# Recognition of a PaaI Family Thioesterase by a Nanobody

The target is a PaaI family thioesterase, possibly a single domain of it, and the binder is a nanobody.

Target sequence: MGIRILEATPDRVTCEWDVSDKHHQSYGIVHGGVHSGVVETIASLGAALAARPRRVVGLENSTSFIRAIRTGRLHAEALPITRGRTTQVWEASIRDEHEHLVALGRVRLLCLDAERPLG

Starting nanobody: QVQLQESGGGLVQAGGSLRLSCAASGRTSDVFQMGWFRQAPGKEREFVATIYTFNDNTYYTDSVKGRFTISRDNAKNTVYLQMNSLKPDDTAVYYCAAALNVRLGDLLPSDIAYWGQGTQVTVSS

Predicted starting complex, target first:
Amino acid sequence: MGIRILEATPDRVTCEWDVSDKHHQSYGIVHGGVHSGVVETIASLGAALAARPRRVVGLENSTSFIRAIRTGRLHAEALPITRGRTTQVWEASIRDEHEHLVALGRVRLLCLDAERPLG
Amino acid sequence: QVQLQESGGGLVQAGGSLRLSCAASGRTSDVFQMGWFRQAPGKEREFVATIYTFNDNTYYTDSVKGRFTISRDNAKNTVYLQMNSLKPDDTAVYYCAAALNVRLGDLLPSDIAYWGQGTQVTVSS
Repeated sequence: MGIRILEATPDRVTCEWDVSDKHHQSYGIVHGGVHSGVVETIASLGAALAARPRRVVGLENSTSFIRAIRTGRLHAEALPITRGRTTQVWEASIRDEHEHLVALGRVRLLCLDAERPLG
Repeated sequence: QVQLQESGGGLVQAGGSLRLSCAASGRTSDVFQMGWFRQAPGKEREFVATIYTFNDNTYYTDSVKGRFTISRDNAKNTVYLQMNSLKPDDTAVYYCAAALNVRLGDLLPSDIAYWGQGTQVTVSS
């Protein structure tokens, strides 16, 4: 699944993608894991841009799946709630082409020292 | 401009291991995703593994899951592919790749802004 990053700054990350059959679960609707994955990705990117040169790791991803969707283009936006020295919280929303809310997630991230390896 | 330099290819017996390295230099701050592709003779270049530079999350094609591990050394701007339990079907030229955008799941050749020169991996039976 390719997402197209439209904006990426420390204050806002936006992206879009097209829903396809690959994203469907049983009953022909999009798998919730897809939405959680996008939420984490754009929140992490925003947090990393804000924390440069430090790296970030996700601590918690709480995503609510609001509206089932089968086809169409989805648009996602991540905005910071807090950008602390050690942790950040970002909120990301996913909307369909009619601006109906499809999913809403909150991601808490840990900012690591730039010299510390991950993993 | 980003330059990618690969190393670590070679000849190995089936069941063996190799570790590929890809050193990135130049303007790397805009590279959001790196990965490995491979191309066997007469086949299209296919995705192997990817890592996101901002959080080090990874994704693998199904045929290498559990056998290959992609990792990154931030201080050296280097990406690694540890290949274990190698099979003759893994024989290919392996290419390091860098993207200026993000793709979740299988990375496509069309997503790639910069390619390495390729390194040959040959797995004998």

The site combines target strand residues M1 to I5 and A8, a helical surface including V38, T41, S44 and L45, and a basic patch at R52 and R55. Numbering is sequential along each chain, and residues belong to the nanobody unless assigned to the target.

All structures and binding effects here come from computation, not experiment. Each round mutates the parent sequence, meaning the best design so far.

## Round 1: P109T

P109, in CDR3, makes no lasting contact with the target. The predicted effect of P109T on binding is null. Threonine also stays off the target, which probably explains the indifference, and the parent sequence is kept.

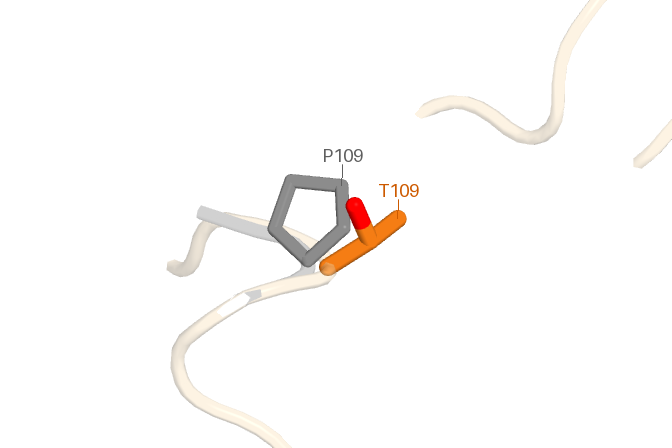
P109T, with the old side chain gray and the new one orange; target residues, blue in the close-ups, are too distant to draw here. These views use one predicted model apiece and draw its polar contacts as dashes; the text counts only contacts that most of the models share.

## Round 2: D56G/L104F

D56 in CDR2 forms a salt bridge with target R55. L104 in CDR3 pairs its backbone with target M1 and rests against target M1, V38 and T41. The binder carrying D56G/L104F is predicted to underperform the parent sequence and is dropped. It cannot be placed reliably on the target. Glycine may loosen CDR2, but this round does not separate the mutations.

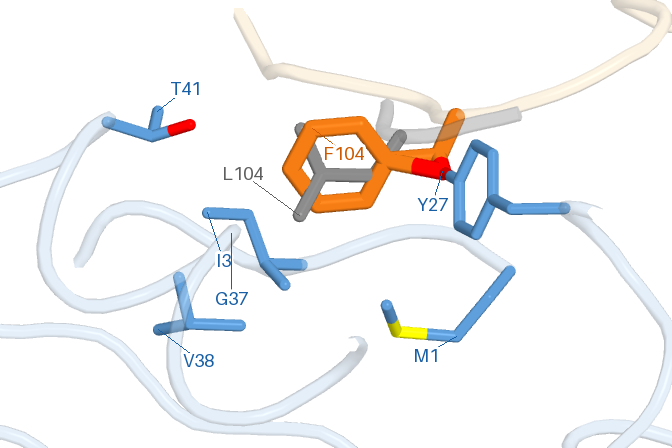
L104F among target M1, I3, V38 and T41.

## Round 3: T53D/D56K

In CDR2, T53 has no steady partner, while D56 pairs with target R55. The computed effect of T53D/D56K on binding is strongly negative, and the pair is discarded. No dependable complex emerges. Lysine could repel target R55, although the new aspartate may also disturb the loop.

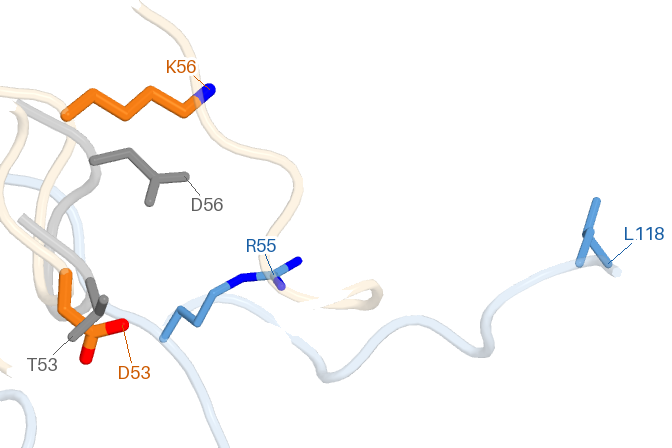
T53D/D56K with target R55 and L118.

## Round 4: S29Y/F32V/F54D

In CDR1, S29 makes a backbone hydrogen bond to target R52, and F32 touches target L45. F54 in CDR2 covers target T41, S44 and L45. The prediction for S29Y/F32V/F54D is highly unfavorable, so the parent sequence stands. The variant's placement is uncertain, but removing both aromatic rings plausibly strips nonpolar cover from the helix.

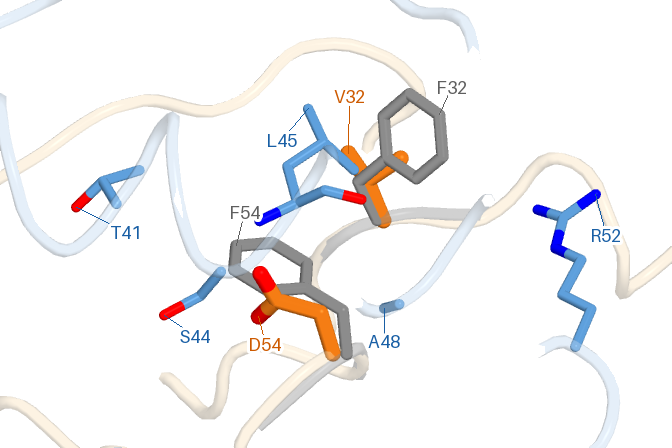
F32V/F54D laid onto the parent's pose, with target T41, S44, L45, A48 and R52.

## Round 5: D56Q

D56Q removes the charge that pairs with target R55. This binder roughly matches the parent sequence in predicted binding and is not adopted. Q56 only grazes target L112 and L118, and the S29 hydrogen bond disappears. Meanwhile, F32 reaches target I5, L104 reaches target G37, and framework R72 no longer sits near the like-charged target R55. These changes may cancel out.

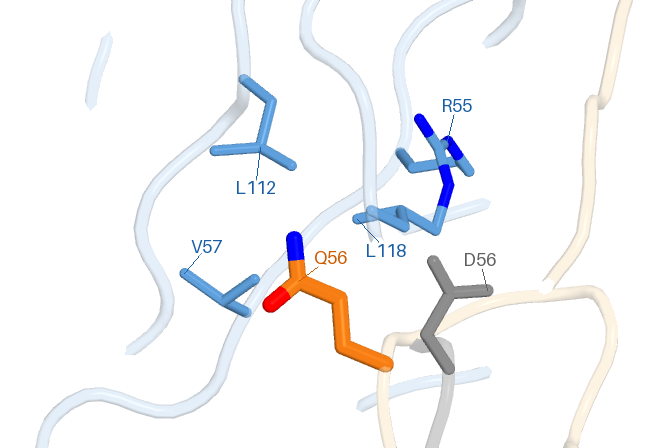
D56Q with target R55, V57, L112 and L118.

## Round 6: F54I/D56M/R103Y

F54 lies on the target helix, D56 pairs with target R55, and R103 in CDR3 leans on target M1 and G2. The modelled effect of F54I/D56M/R103Y on binding is strongly negative, and none is retained. The binding geometry is unresolved. Losing both ring and salt bridge may leave CDR2 poorly anchored.

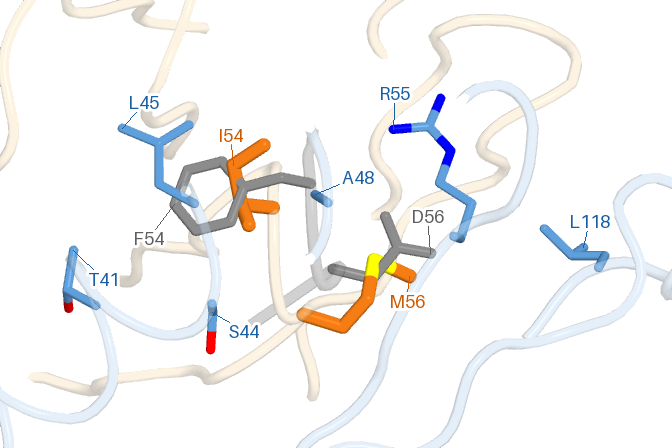
F54I/D56M with target T41, S44, L45 and R55.

## Round 7: S29A/F32V/F54G

S29 hydrogen-bonds to target R52, while F32 and F54 converge on target L45. The prediction for S29A/F32V/F54G is highly unfavorable, leaving the parent sequence in place. No trustworthy arrangement is found. Every side chain shrinks and no charge is added, so lost packing is a reasonable explanation.

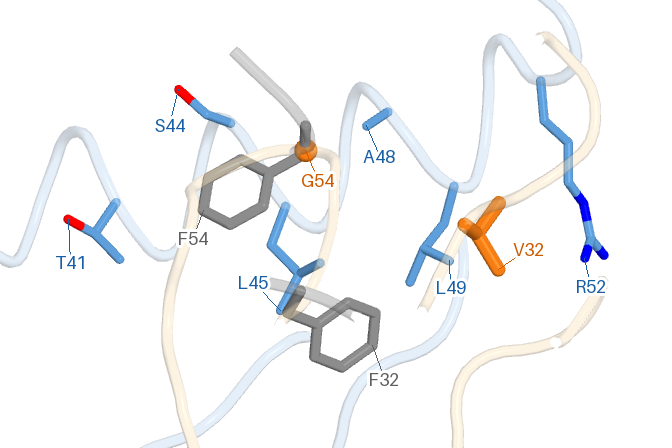
F32V/F54G with target T41, S44, L45, A48, L49 and R52.

## Round 8: R103W/L104F

R103 contacts target M1 and G2, and L104 lies against target M1, V38 and T41. With R103W/L104F, the binder is expected to bind about as well as the parent sequence, which is kept. W103 retains the same partners, while F104 keeps its backbone bond and trades target V38 for I3. F32 gains target I5 and V102 gains target T41, but the S29 hydrogen bond is lost. This stretch appears able to accommodate aromatic side chains.

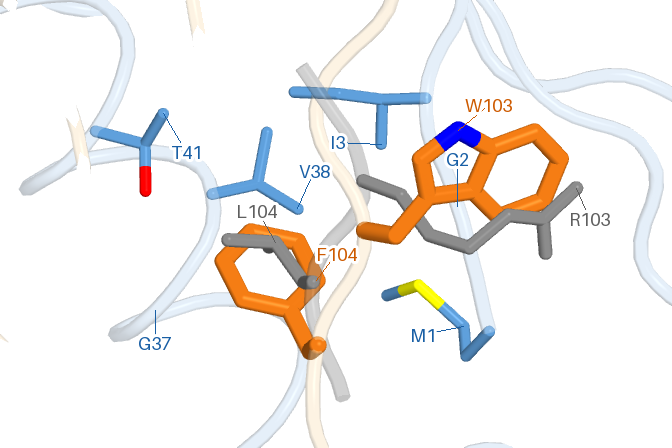
R103W/L104F with target M1, G2, I3, V38 and T41.

## Round 9: S29I

S29I replaces the small polar residue that makes a backbone hydrogen bond to target R52. Its computed effect on binding is strongly negative, and serine stays. The complex is too uncertain for contacts to explain the loss. Isoleucine branches right beside the backbone and might strain CDR1.

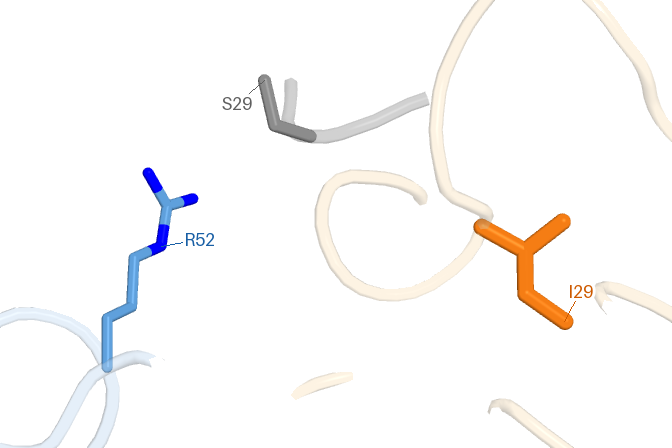
S29I laid onto the parent's pose, beside target R52.

## Round 10: F32Y

F32 rests against target L45. The prediction for F32Y shows essentially no effect on binding, so phenylalanine remains. Y32 holds target L45 and also reaches target I5. The preserved ring probably does the same job, with no net benefit from the hydroxyl.

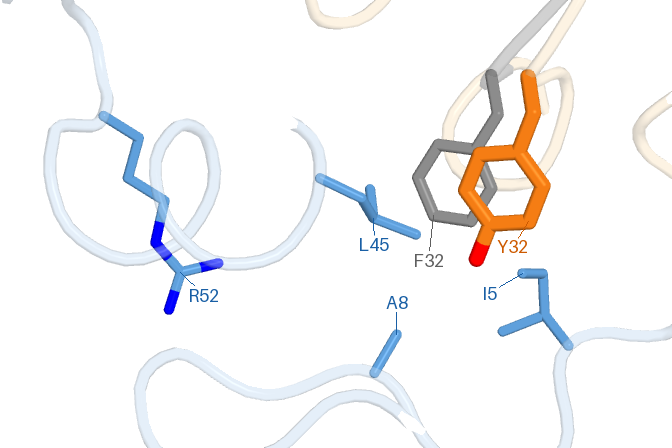
F32Y with target I5, A8, L45 and R52.

## Round 11: L100K/V102I

In CDR3, L100 has no stable target contact, whereas V102 touches target I3 and I5. The binder carrying L100K/V102I outperforms the parent sequence in predicted binding and replaces it. I102 forms a backbone-to-backbone hydrogen bond with target I3 and lies against target I5 and T41; K100 only brushes target I5. F32 gains target I5 and A8, and L104 gains target G37. CDR3 may sit more snugly along the strand, though neither mutation can be credited alone.

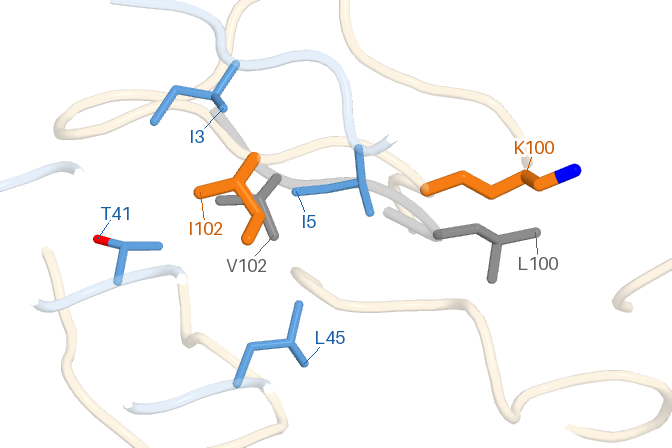
L100K/V102I with target I3, I5, T41 and L45.

## Round 12: S29E/F54V/R103S

S29 now only skims target R52, F54 covers the helix, and R103 meets target M1 and G2. The modelled effect of S29E/F54V/R103S on binding is strongly negative, and the set is rejected. Its contacts cannot be assigned with confidence. Valine may be too small to replace the ring, but the other mutations could contribute.

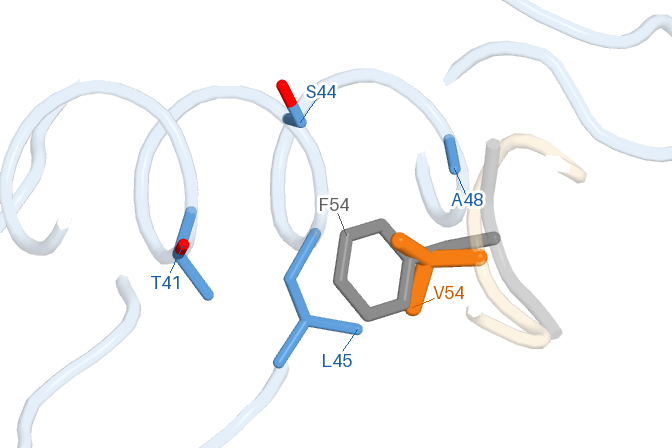
F54V with target T41, S44, L45 and A48.

## Round 13: L104F

L104 shares a backbone hydrogen bond with target M1 and nestles against target M1, G37, V38 and T41. The prediction for L104F is favorable, and it enters the parent sequence. F104 preserves the hydrogen bond and contacts target M1, I3 and T41. Here the gain belongs to one mutation, whose ring probably fills the space between strand and helix better.

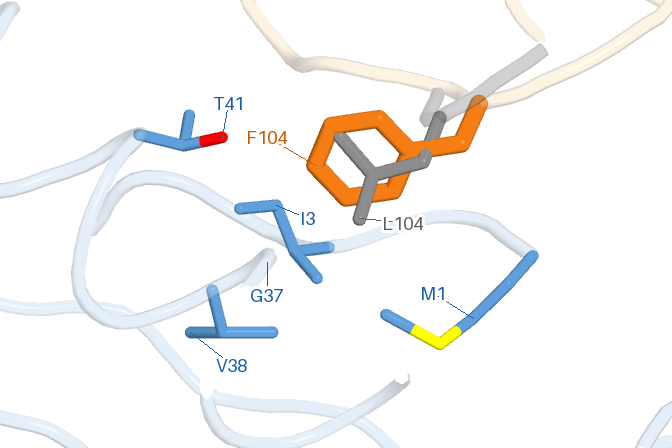
L104F with target M1, I3, G37, V38 and T41.

## Round 14: F54I/F104M

F54 covers target T41, S44 and L45, while F104 meets target M1, I3 and T41. The binder carrying F54I/F104M is predicted to fall far below the parent sequence and is set aside. It has no well-defined placement. Both replacements are nonpolar, suggesting that at least one position needs aromatic size or shape as well.

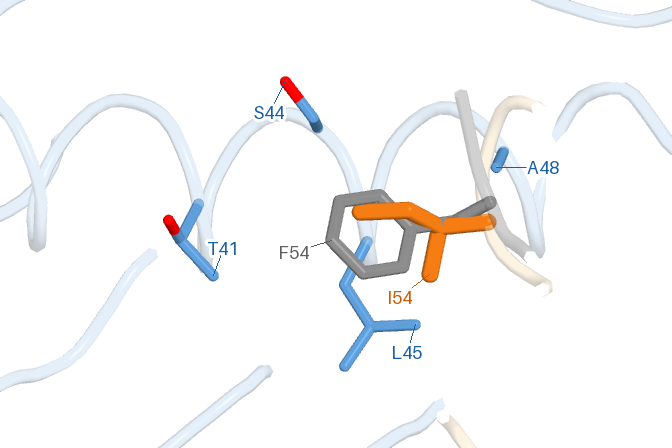
F54I with target T41, S44, L45 and A48.

## Round 15: S29L/Y52F/P109T

S29 lightly touches target R52; Y52 in CDR2 and P109 lack steady partners. The computed effect of S29L/Y52F/P109T on binding is positive, and all three are carried forward. L29 settles against target R52, F52 grazes target T41, T109 stays free, and R103 loses target M1. Leucine may exploit the arginine's aliphatic stem without the near-backbone branching of isoleucine, but its contribution is not isolated.

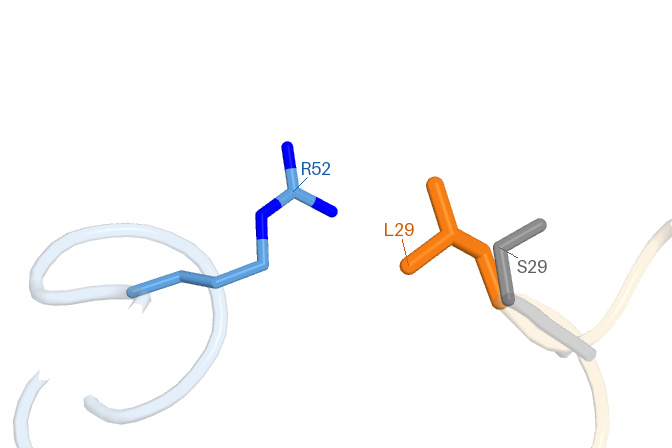
S29L beside target R52.

## Round 16: I102V

I102 pairs its backbone with target I3 and now touches target I3, I5 and T41. The prediction for the reversion I102V is neutral, and isoleucine is kept. Valine loses target T41 but retains the hydrogen bond and both strand contacts. The extra methyl group therefore seems dispensable in this background.

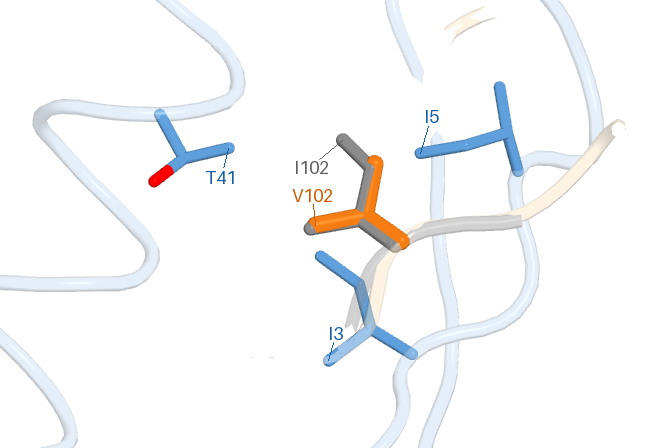
I102V with target I3, I5 and T41.

## Round 17: N55S/R103K/F104W

N55 in CDR2 brushes target S44 and V56, R103 touches target G2, and F104 contacts target M1, I3, V38 and T41. With N55S/R103K/F104W, predicted binding is far weaker than for the parent sequence, which stands. K103 and W104 keep the old partners, and W104 adds target G2. However, the nanobody shifts, S55 has no lasting contact, and framework N74 loses its hydrogen bond to the backbone of target P53. The bulky indole may displace the binder, though the other mutations could share responsibility.

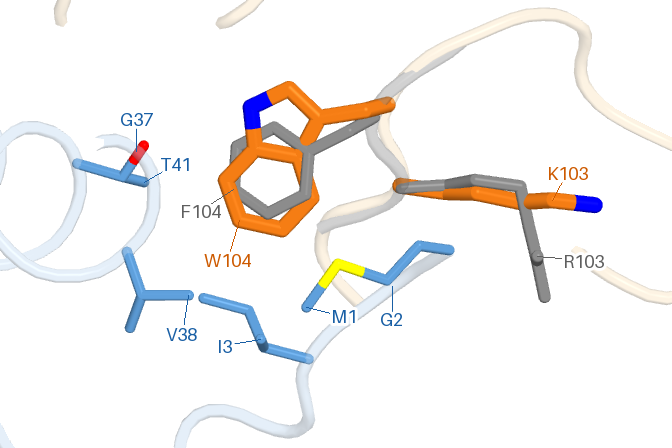
R103K/F104W with target M1, G2, I3, V38 and T41.

## Round 18: F54S/D56Y

F54 spans target T41, S44 and L45, and D56 pairs with target R55. The modelled effect of F54S/D56Y on binding is strongly negative, and neither is kept. S54 reaches only target S44, while Y56 lies against target R55. The binder moves, separating L29 from target R52 and F32 from target I5 and A8. New contacts, including a salt bridge from D30 to target R52, apparently cannot compensate for the lost packing.

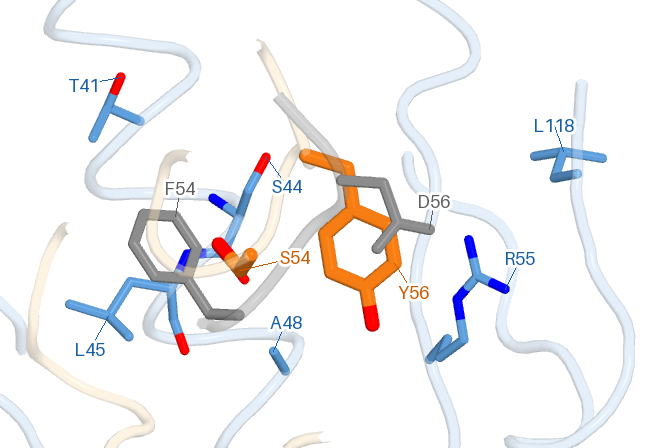
F54S/D56Y with target T41, S44, L45 and R55.

## The resulting design

The best design comes from round 15. It carries S29L/Y52F/L100K/V102I/L104F/P109T, has a confidently modelled interface, and is predicted to bind far better than the starting nanobody.

Final sequence: QVQLQESGGGLVQAGGSLRLSCAASGRTLDVFQMGWFRQAPGKEREFVATIFTFNDNTYYTDSVKGRFTISRDNAKNTVYLQMNSLKPDDTAVYYCAAAKNIRFGDLLTSDIAYWGQGTQVTVSS

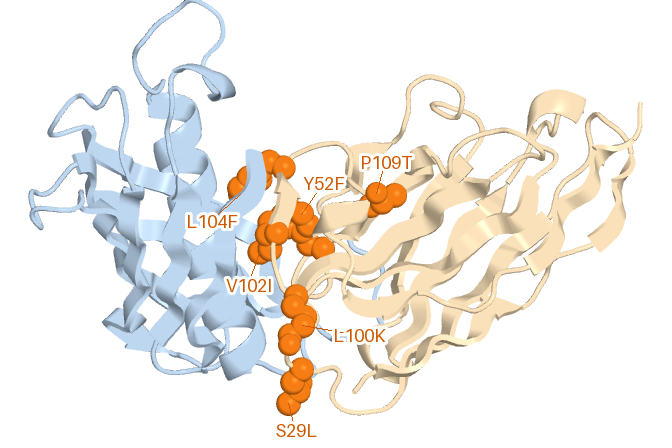
The final complex, with the target pale blue, the binder pale orange, and side chains that differ from the start as orange spheres.

## What the target asks of a binder

The predictions favor a CDR3 that hydrogen-bonds to the target strand's backbone, with N101, I102 and F104 engaging target I5, I3 and M1, respectively. Position 102 accepts isoleucine or valine, and position 104 does best with phenylalanine.

Over the helix, they favor phenylalanine at 54 and either phenylalanine or tyrosine at 32. At the basic patch, leucine at 29 suits target R52. D56 pairs with target R55, although glutamine serves about equally in the starting background.

The predictions argue against isoleucine at 29 and against replacing F54: every variant lacking that ring fares far worse, though each carries other mutations too. Valine at 32, glycine or lysine at 56, and tryptophan at 104 also merit caution, again on evidence from combined mutations only.